Interviewer: The target is the Death-on-curing protein from Alphaproteobacteria: MTSKPDVEPVWLPVEEVRKLNAAEVADIGTGAVIADTGAIERALNRPRVLWHYHDERDVVRLACAHTLGLLEERPFGTGNLATGLATLMLFLEANGYRWTGPDGPVLSAYVRALANQRYTEEGLAESLRPDIFPT

The starting binder is: MRRREGELTPEEMEEAVRILERAAEGAESPSRALFVLRLARFLEAAGDVESARRLKRAFGRFEERWRRRR

This is the structural model for those sequences.
């Protein structure tokens, strides 16, 4: 089905992403203190552009766009991948979905291997979708 | 020696592939092994045929083990 949903997603504010990075790097340093706010804004704008200008209505593809945006923009001193994954999970939760697939090292290795290549939100979303369920 | 920011070294990529090989081969369900197989498909499409082949072989070992559990 390709119909446009009427309900705009709950978007994550910059400050929430900053908090996720702080939590992810709490035991190794403070990457969040040296955050490039403009880069965070650009990363978070990526899924908004898809929704507003490309009629993207798949919450999973929109969630993946957050991760890819953060990996490309790298707004933090460290923990950009971990933050990208945490942001993906928080966006899914905020929008009525839950991740049930592998976590920790397996998910990290998966996304690192994908990020080493050029790929799309569609590709990442299709690989993750079988393990994402409505709440 | 040049590195793009965010790009994995060969050693880092090798480690990622090994983690995924073990996850697929030792998977406790078909859905967990299929998770890794889906990555193999993307890596092949992106041109990393060797990593894709390794992950497909790991999935094959899962399938052999899974069939034998009957």
């Amino acid at each position: 089905m390709t119909s446009k949903p009427d309900v705009e997603p709950v978007w994550l504010p910059v400050e929430e992403v900053r908090k996720l990075n702080a939590a992810e790097v709490a035991d190794i340093g403070t990457g969040a203190v040296i955050a490039d706010t403009g880069a965070i804004e650009r990363a978070l704008n990526r899924p908004r552009v898809l929704w507003h200008y490309h009629d993207e209505r798949d919450v999973v593809r929109l969630a993946c766009a957050h991760t890819l945006g953060l990996l490309e923009e790298r707004p933090f001193g460290t923990g950009n991948l971990a933050t990208g994954l945490a942001t993906l999970m928080l966006f899914l939760e905020a929008n009525g979905y839950r991740w049930t697939g592998p976590d920790g090292p397996v998910l990290s290795a998966y996304v690192r291997a994908l990020a080493n290549q050029r790929y799309t939100e569609e590709g990442l979303a299709e690989s993750l979708r079988p393990d994402i369920f409505p709440t | 020696m040049r590195r793009r920011e965010g790009e994995l070294t060969p050693e880092e990529m090798e480690e990622a592939v090994r983690i995924l090989e073990r996850a697929a081969e030792g998977a406790e369900s078909p859905s967990r092994a299929l998770f890794v197989l889906r990555l193999a498909r993307f890596l092949e499409a992106a041109g990393d045929v060797e990593s894709a082949r390794r992950l497909k072989r790991a999935f094959g070992r899962f399938e052999e083990r899974w069939r034998r559990r009957r």

Designer: All structures and binding effects here are computed rather than measured, and could be mistaken.

Interviewer: The first round swaps G6->Y + E7->H + L39->F in the binder. Does the variant or the start bind more strongly?

Designer: The start is predicted to bind far more strongly. Its L39, on helix 2, rests against the target's Y110 and L114, while loop residues G6 and E7 make little or no contact. The variant has no reliable placement on the target. A phenylalanine might crowd the leucine's site, but the loop swaps could also matter.

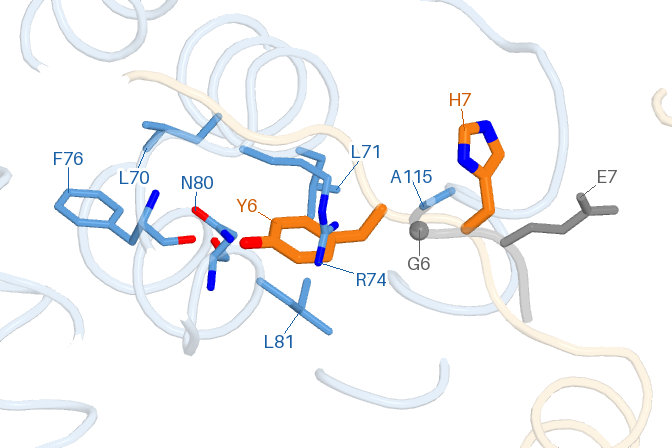
G6->Y and E7->H are overlaid on the earlier pose near target L71, R74 and A115, with old side chains gray, new ones orange and target residues blue. In every panel, a dashed line is a polar contact in that particular model; the text goes by what most predictions agree on, which may be fewer bonds.

Interviewer: Does F35->L + L39->F tighten or loosen the complex?

Designer: It loosens the modelled complex greatly, leaving no dependable pose. The binder's F35 lies against target W99, P102 and Y110, a surface suited to an aromatic ring. Exchanging the positions of ring and leucine preserves the composition, so shape probably matters as well as hydrophobicity.

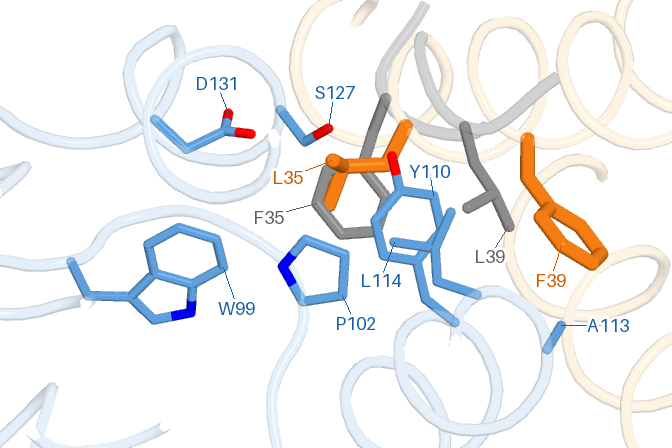
F35->L and L39->F are shown with target W99, P102, Y110 and L114.

Interviewer: How do you rate A16->I + A45->E?

Designer: Beneficial, by the prediction, and this becomes the current lead. On helix 1, the binder's A16 touches target A109, and isoleucine reaches R112 as well. Binder L39 picks up target A113 as binder M13 withdraws from it. Fuller nonpolar packing is a plausible cause, though E45, which has no lasting target contact, may contribute.

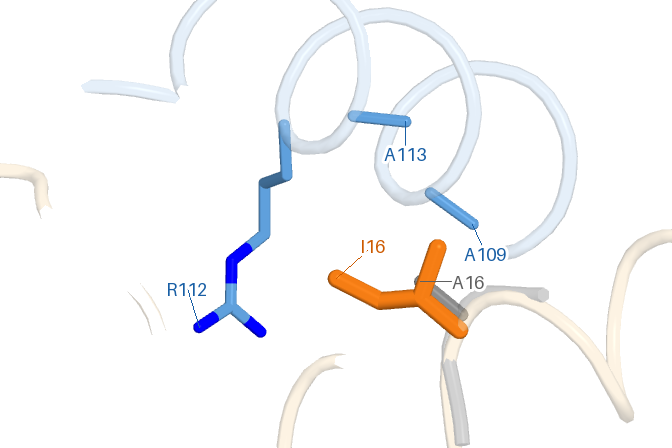
A16->I is shown with target A109, R112 and A113.

Interviewer: Which way does affinity move with M13->H + I16->L + A46->Q?

Designer: Sharply downward in the prediction, with no trustworthy pose. In the current lead, M13 grazes target A113 and N116, I16 covers A109 and R112, and A46 on helix 2 meets Q117. Leucine branches differently from isoleucine and the other swaps add polarity, so any of them could upset the fit.

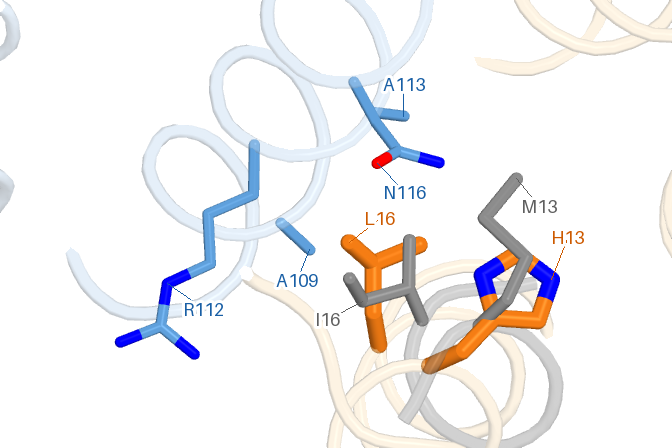
I16->L and M13->H are shown with target A109, R112, A113 and N116.

Interviewer: How does G26->E + R32->A rank against the current lead?

Designer: They look equivalent in the model, so the lead stays. R32, on helix 2, hydrogen-bonds to the target's T100 backbone and lies along G101 and P102, whereas alanine only brushes P102. Binder I19 also loses target V106, and position 26 stays clear of the target. The arginine seems dispensable, perhaps because water readily replaces its hydrogen bond.

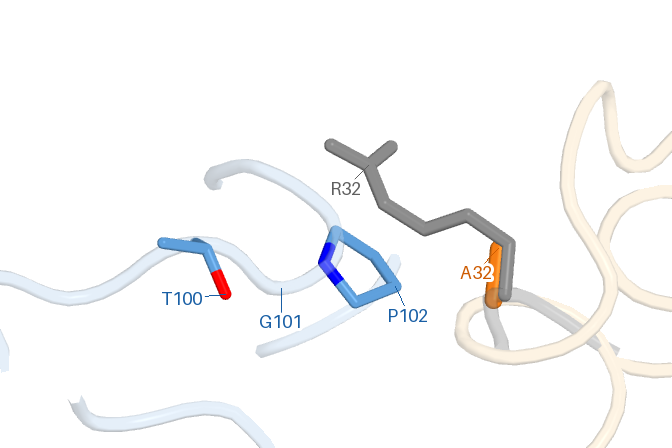
R32->A is shown with target T100, G101 and P102.

Interviewer: What does I19->Y + A23->L + F42->Q do to the complex?

Designer: It loosens it severely in the model, and no convincing pose emerges. In the lead's helix 1, I19 meets target V106 and A109, and A23 meets V106. On helix 2, F42 covers target L114 and Q117. Extra bulk at the first pair could cause crowding, while glutamine offers a poor partner for the target's leucine.

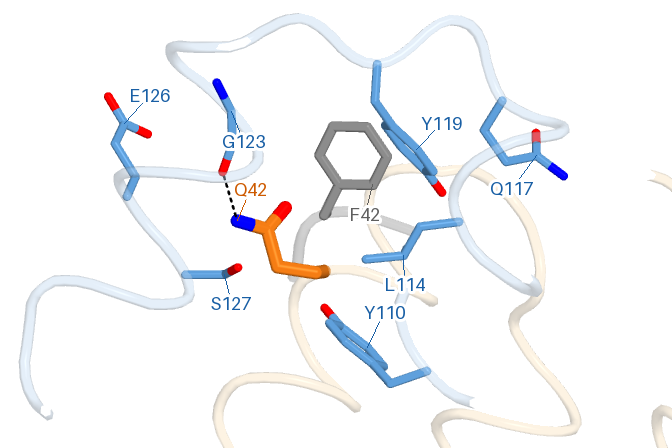
F42->Q is shown with target Y110, L114 and Q117.

Interviewer: What is your verdict on E5->Y + R38->L?

Designer: Very harmful, the prediction says, with the binder's placement left uncertain. Both swaps remove salt bridges: the lead's loop residue E5 pairs with target R74, and R38 on helix 2 pairs with D131. R38 also touches target P130 and hydrogen-bonds to the S127 backbone. Leucine can supply neither the charge nor that bond.

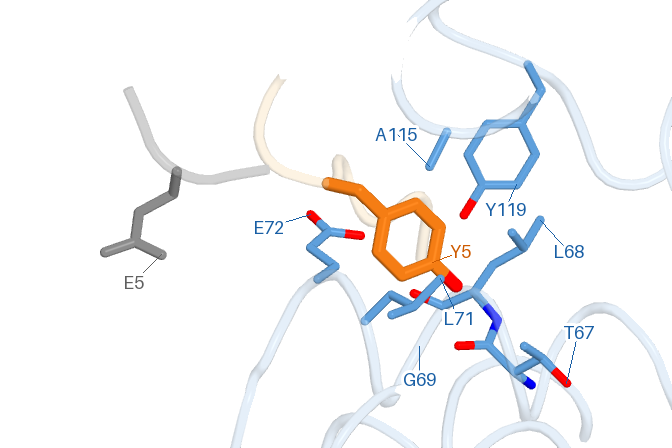
E5->Y is overlaid on the earlier pose near target L68, L71 and A115.

Interviewer: Where does affinity go with E28->D + R32->A + K56->R?

Designer: Upward in the model, so these swaps join the current lead. The contacts don't explain the gain. Neither loop position 28 nor position 56 on helix 3 holds the target, and A32 again gives up the arginine's contacts. Binder I19 loses target V106, and binder F42 loses Q117. R32->A was neutral in different company, so no single swap earns the credit.

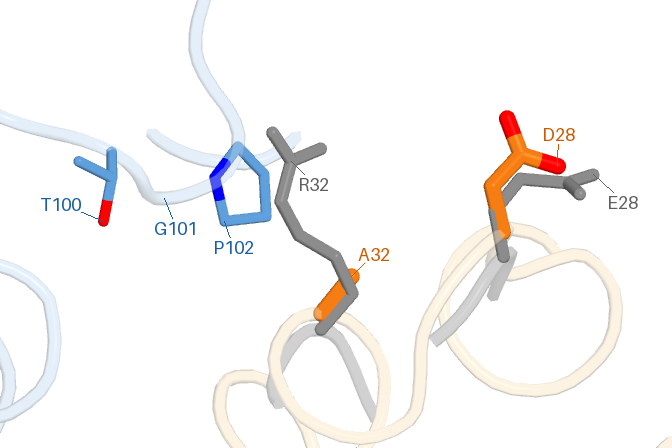
R32->A and E28->D are shown with target T100, G101 and P102.

Interviewer: Which binds more strongly, the lead or E7->F + E12->A + L43->W?

Designer: The lead is predicted to be stronger. Binder positions 7 and 12 only skim target N116 and R112, respectively, before and after. On helix 2, L43 grazes target Q117, while tryptophan presses against both Q117 and A113. That added contact brings no net gain. Removing the negative charge near target R112 may cost something, but that is conjecture.

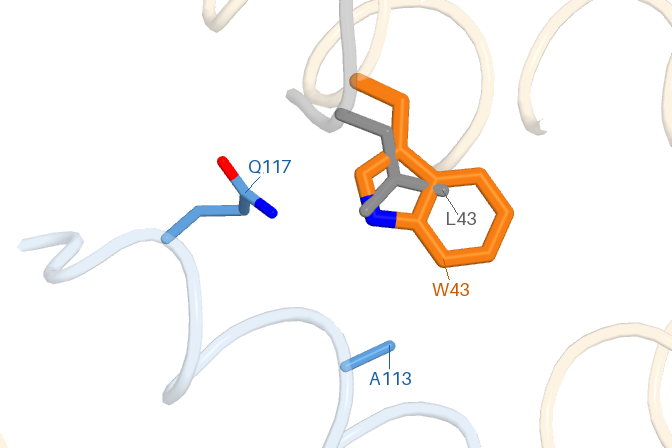
L43->W is shown with target A113 and Q117.

Interviewer: Is the complex tighter or looser with E5->A + F35->N?

Designer: Much looser as modelled, with no credible pose. The lead's E5 now makes only glancing contact with target R74, whereas F35 nestles among W99, P102, Y110 and L128. Putting a small polar side chain into that nonpolar patch is the likelier cause.

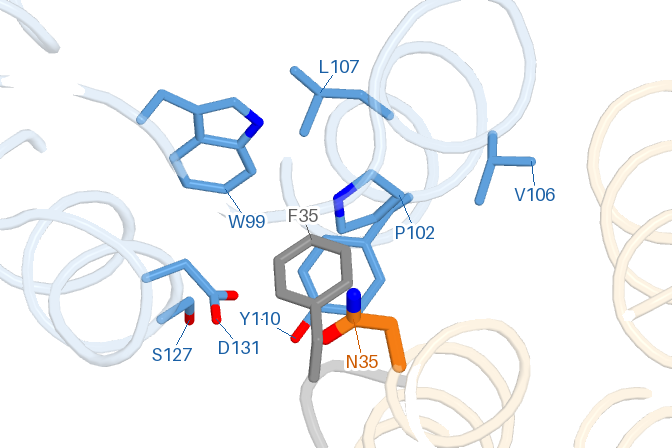
F35->N is shown with target W99, P102 and Y110.

Interviewer: How would you judge E12->S + R38->E + L39->A?

Designer: Strongly harmful to predicted binding, and the binder shifts. E38 trades the arginine's contacts for target Y110, its charge now the same as D131's. A39 keeps Y110 but loses A113 and L114, and S12 leaves R112. Binder S31 gains a hydrogen bond to target D131, but binder L8 and A46 lose N116 and Q117. Charge reversal and thinner packing could both contribute.

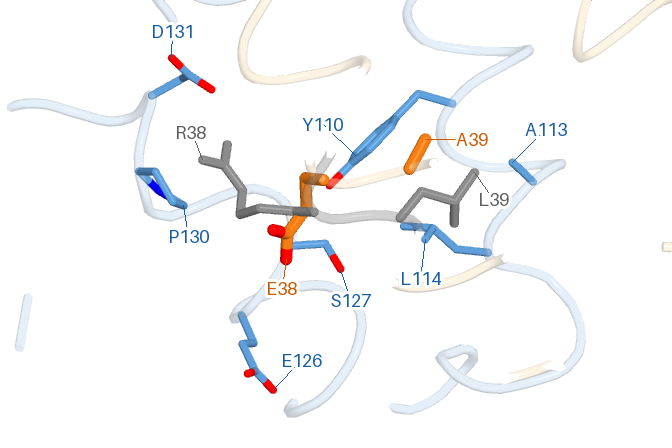
R38->E and L39->A are shown with target Y110, L114, S127 and D131.

Interviewer: Does affinity rise or fall with R4->G + F42->M?

Designer: It is predicted to fall. Methionine keeps the phenylalanine's contact with target L114 and adds S127, while loop position 4 has no persistent contact either way. The contacts alone don't account for the drop. A rigid ring may fit better than a flexible chain, or glycine may make the loop too mobile.

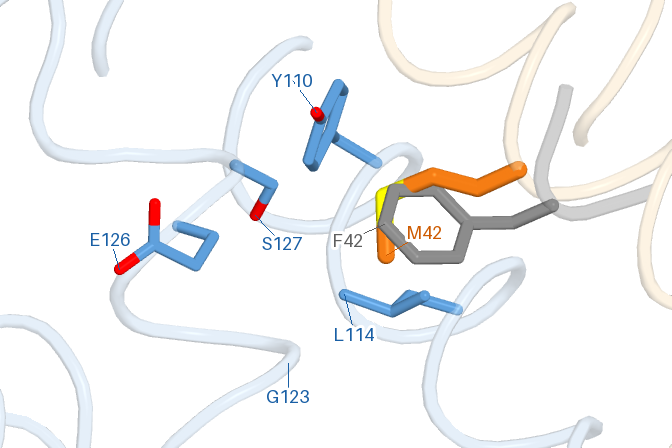
F42->M is shown with target Y110, L114 and S127.

Interviewer: Rank A23->I + R38->H + A46->Y against the lead.

Designer: The lead comes out far stronger in the prediction, and the variant finds no clear pose. The binder's alanines sit against target V106 and Q117, where larger groups may not fit. Histidine is shorter than arginine and mostly uncharged, so it would struggle to reproduce the links to target S127 and D131.

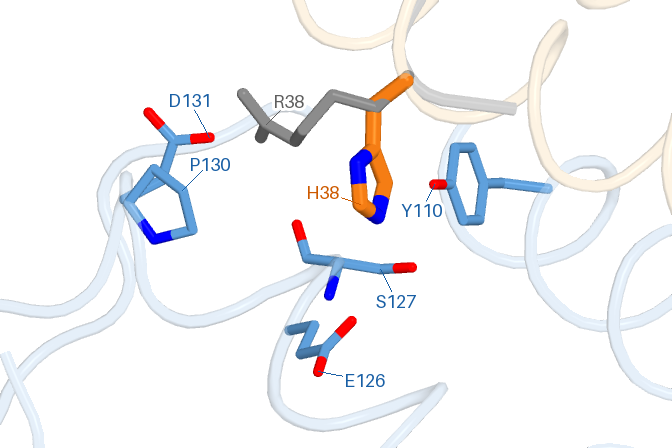
R38->H is overlaid on the earlier pose near target S127, P130 and D131.

Interviewer: How does the complex respond to L34->Q + F35->L + F42->E?

Designer: It becomes far looser in the model, and its arrangement is unresolved. L34, on helix 2, has no regular target contact, though it could support the binder's fold. The other swaps remove the ring facing target W99 and Y110 and put a charge where F42 meets L114, both plausibly costly.

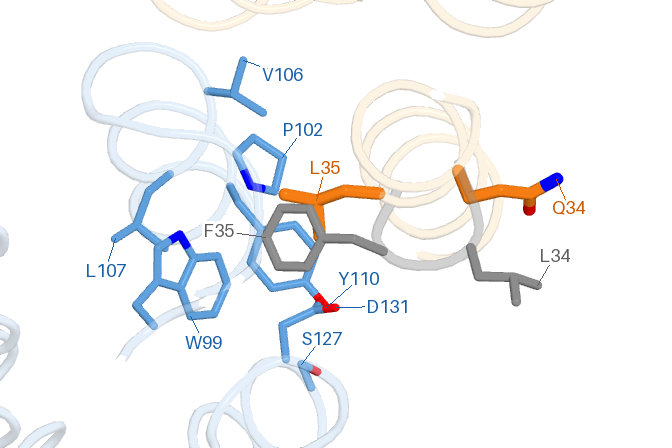
F35->L and L34->Q are shown with target W99, P102 and Y110.

Interviewer: Is E12->K + F35->Y + F42->L helpful, harmful or neutral?

Designer: Very harmful, as computed, with no secure pose. Lysine brings a positive charge near target R112, and leucine offers L114 a smaller partner. Tyrosine keeps the ring at binder position 35 but adds a hydroxyl that the W99 patch may not accommodate. With the other swaps present, that remains a suspicion.

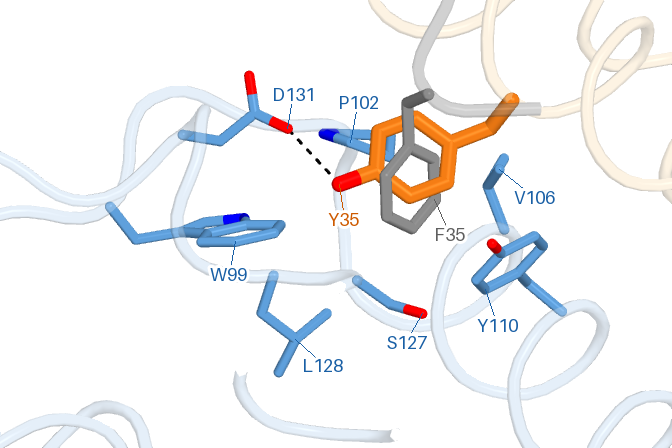
F35->Y is shown with target W99, P102, Y110 and L128.

Interviewer: Which direction does R4->W + R38->N + L39->K take affinity?

Designer: Steeply down in the prediction, with a displaced pose. N38 loses its hold on the target, and K39 takes over the D131 salt bridge and S127 backbone bond, keeping Y110 but leaving A113 and L114. W4 reaches target L71, R74 and A115, among other new contacts. However, binder F35 loses Y110 and L128, and F42 loses L114. Recovering the polar links apparently cannot make up for the disturbed nonpolar packing.

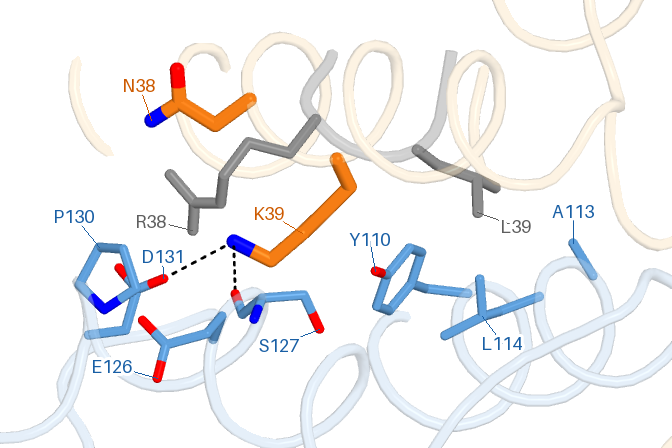
L39->K and R38->N are shown with target Y110, L114, S127 and D131.

Interviewer: How does R4->K + E5->I compare with the lead?

Designer: The lead has the stronger predicted binding. In the binder's loop, K4 now touches target N116 and Q117. I5 exchanges a faint R74 contact for L68, L71 and a backbone-to-backbone hydrogen bond with A115. These gains don't explain the decline, though pinning down a flexible loop may carry a cost.

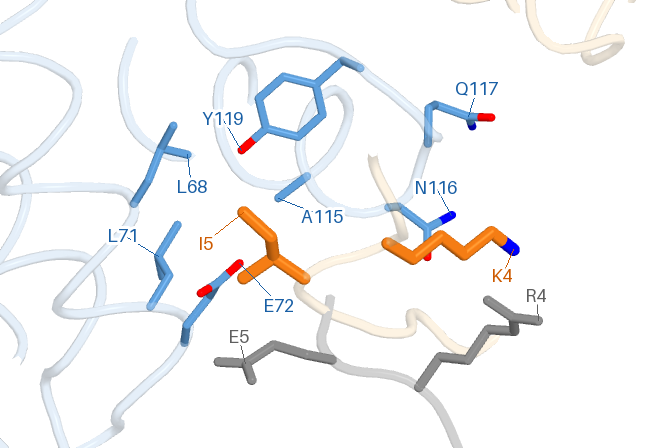
E5->I and R4->K are shown with target L68, L71, A115, N116 and Q117.

Interviewer: Which design is best overall?

Designer: The one carrying A16->I + E28->D + R32->A + A45->E + K56->R. It is predicted to bind far better than the start, with a confidently modelled interface: MRRREGELTPEEMEEIVRILERAAEGADSPSAALFVLRLARFLEEAGDVESARRLRRAFGRFEERWRRRR

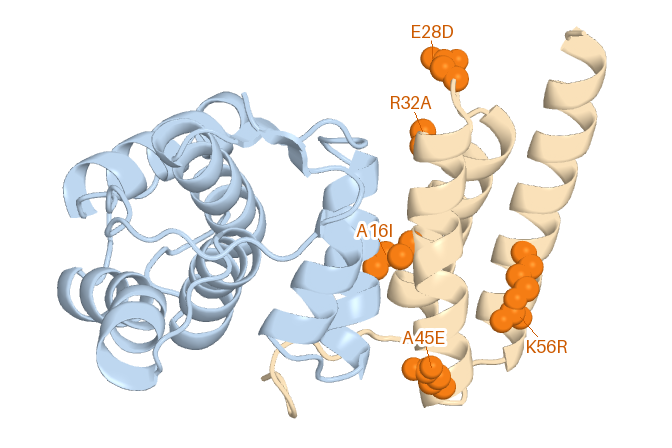
The whole final complex is shown with the target pale blue, the binder pale orange and side chains that differ from the start as orange spheres.

Interviewer: What does this target want from a binder?

Designer: The predictions favor a closely fitted nonpolar face with a charged anchor beside it, though combined swaps leave individual preferences tentative. On binder helix 2, that means phenylalanine at 35 against target W99, P102, Y110 and L128, leucine at 39 against Y110, A113 and L114, and phenylalanine at 42 against L114. Arginine at 38 supplies the link to target D131 and the S127 backbone.

On binder helix 1, they favor isoleucine at 16 against target A109 and R112, with I19 and L20 covering A109 and L20 also meeting Y110. Loop residue L8 touches target R112 and bonds through its backbone to N116. Small alanines suit binder positions 23 and 46, facing target V106 and Q117, and position 32 can do without arginine.

They argue against reshaping the nonpolar face, adding polar groups to it or replacing the binder's R38. Extra contacts from binder positions 4, 5 and 43 appear only in designs predicted to bind more weakly, so preserving the central fit looks more valuable than extending its edges.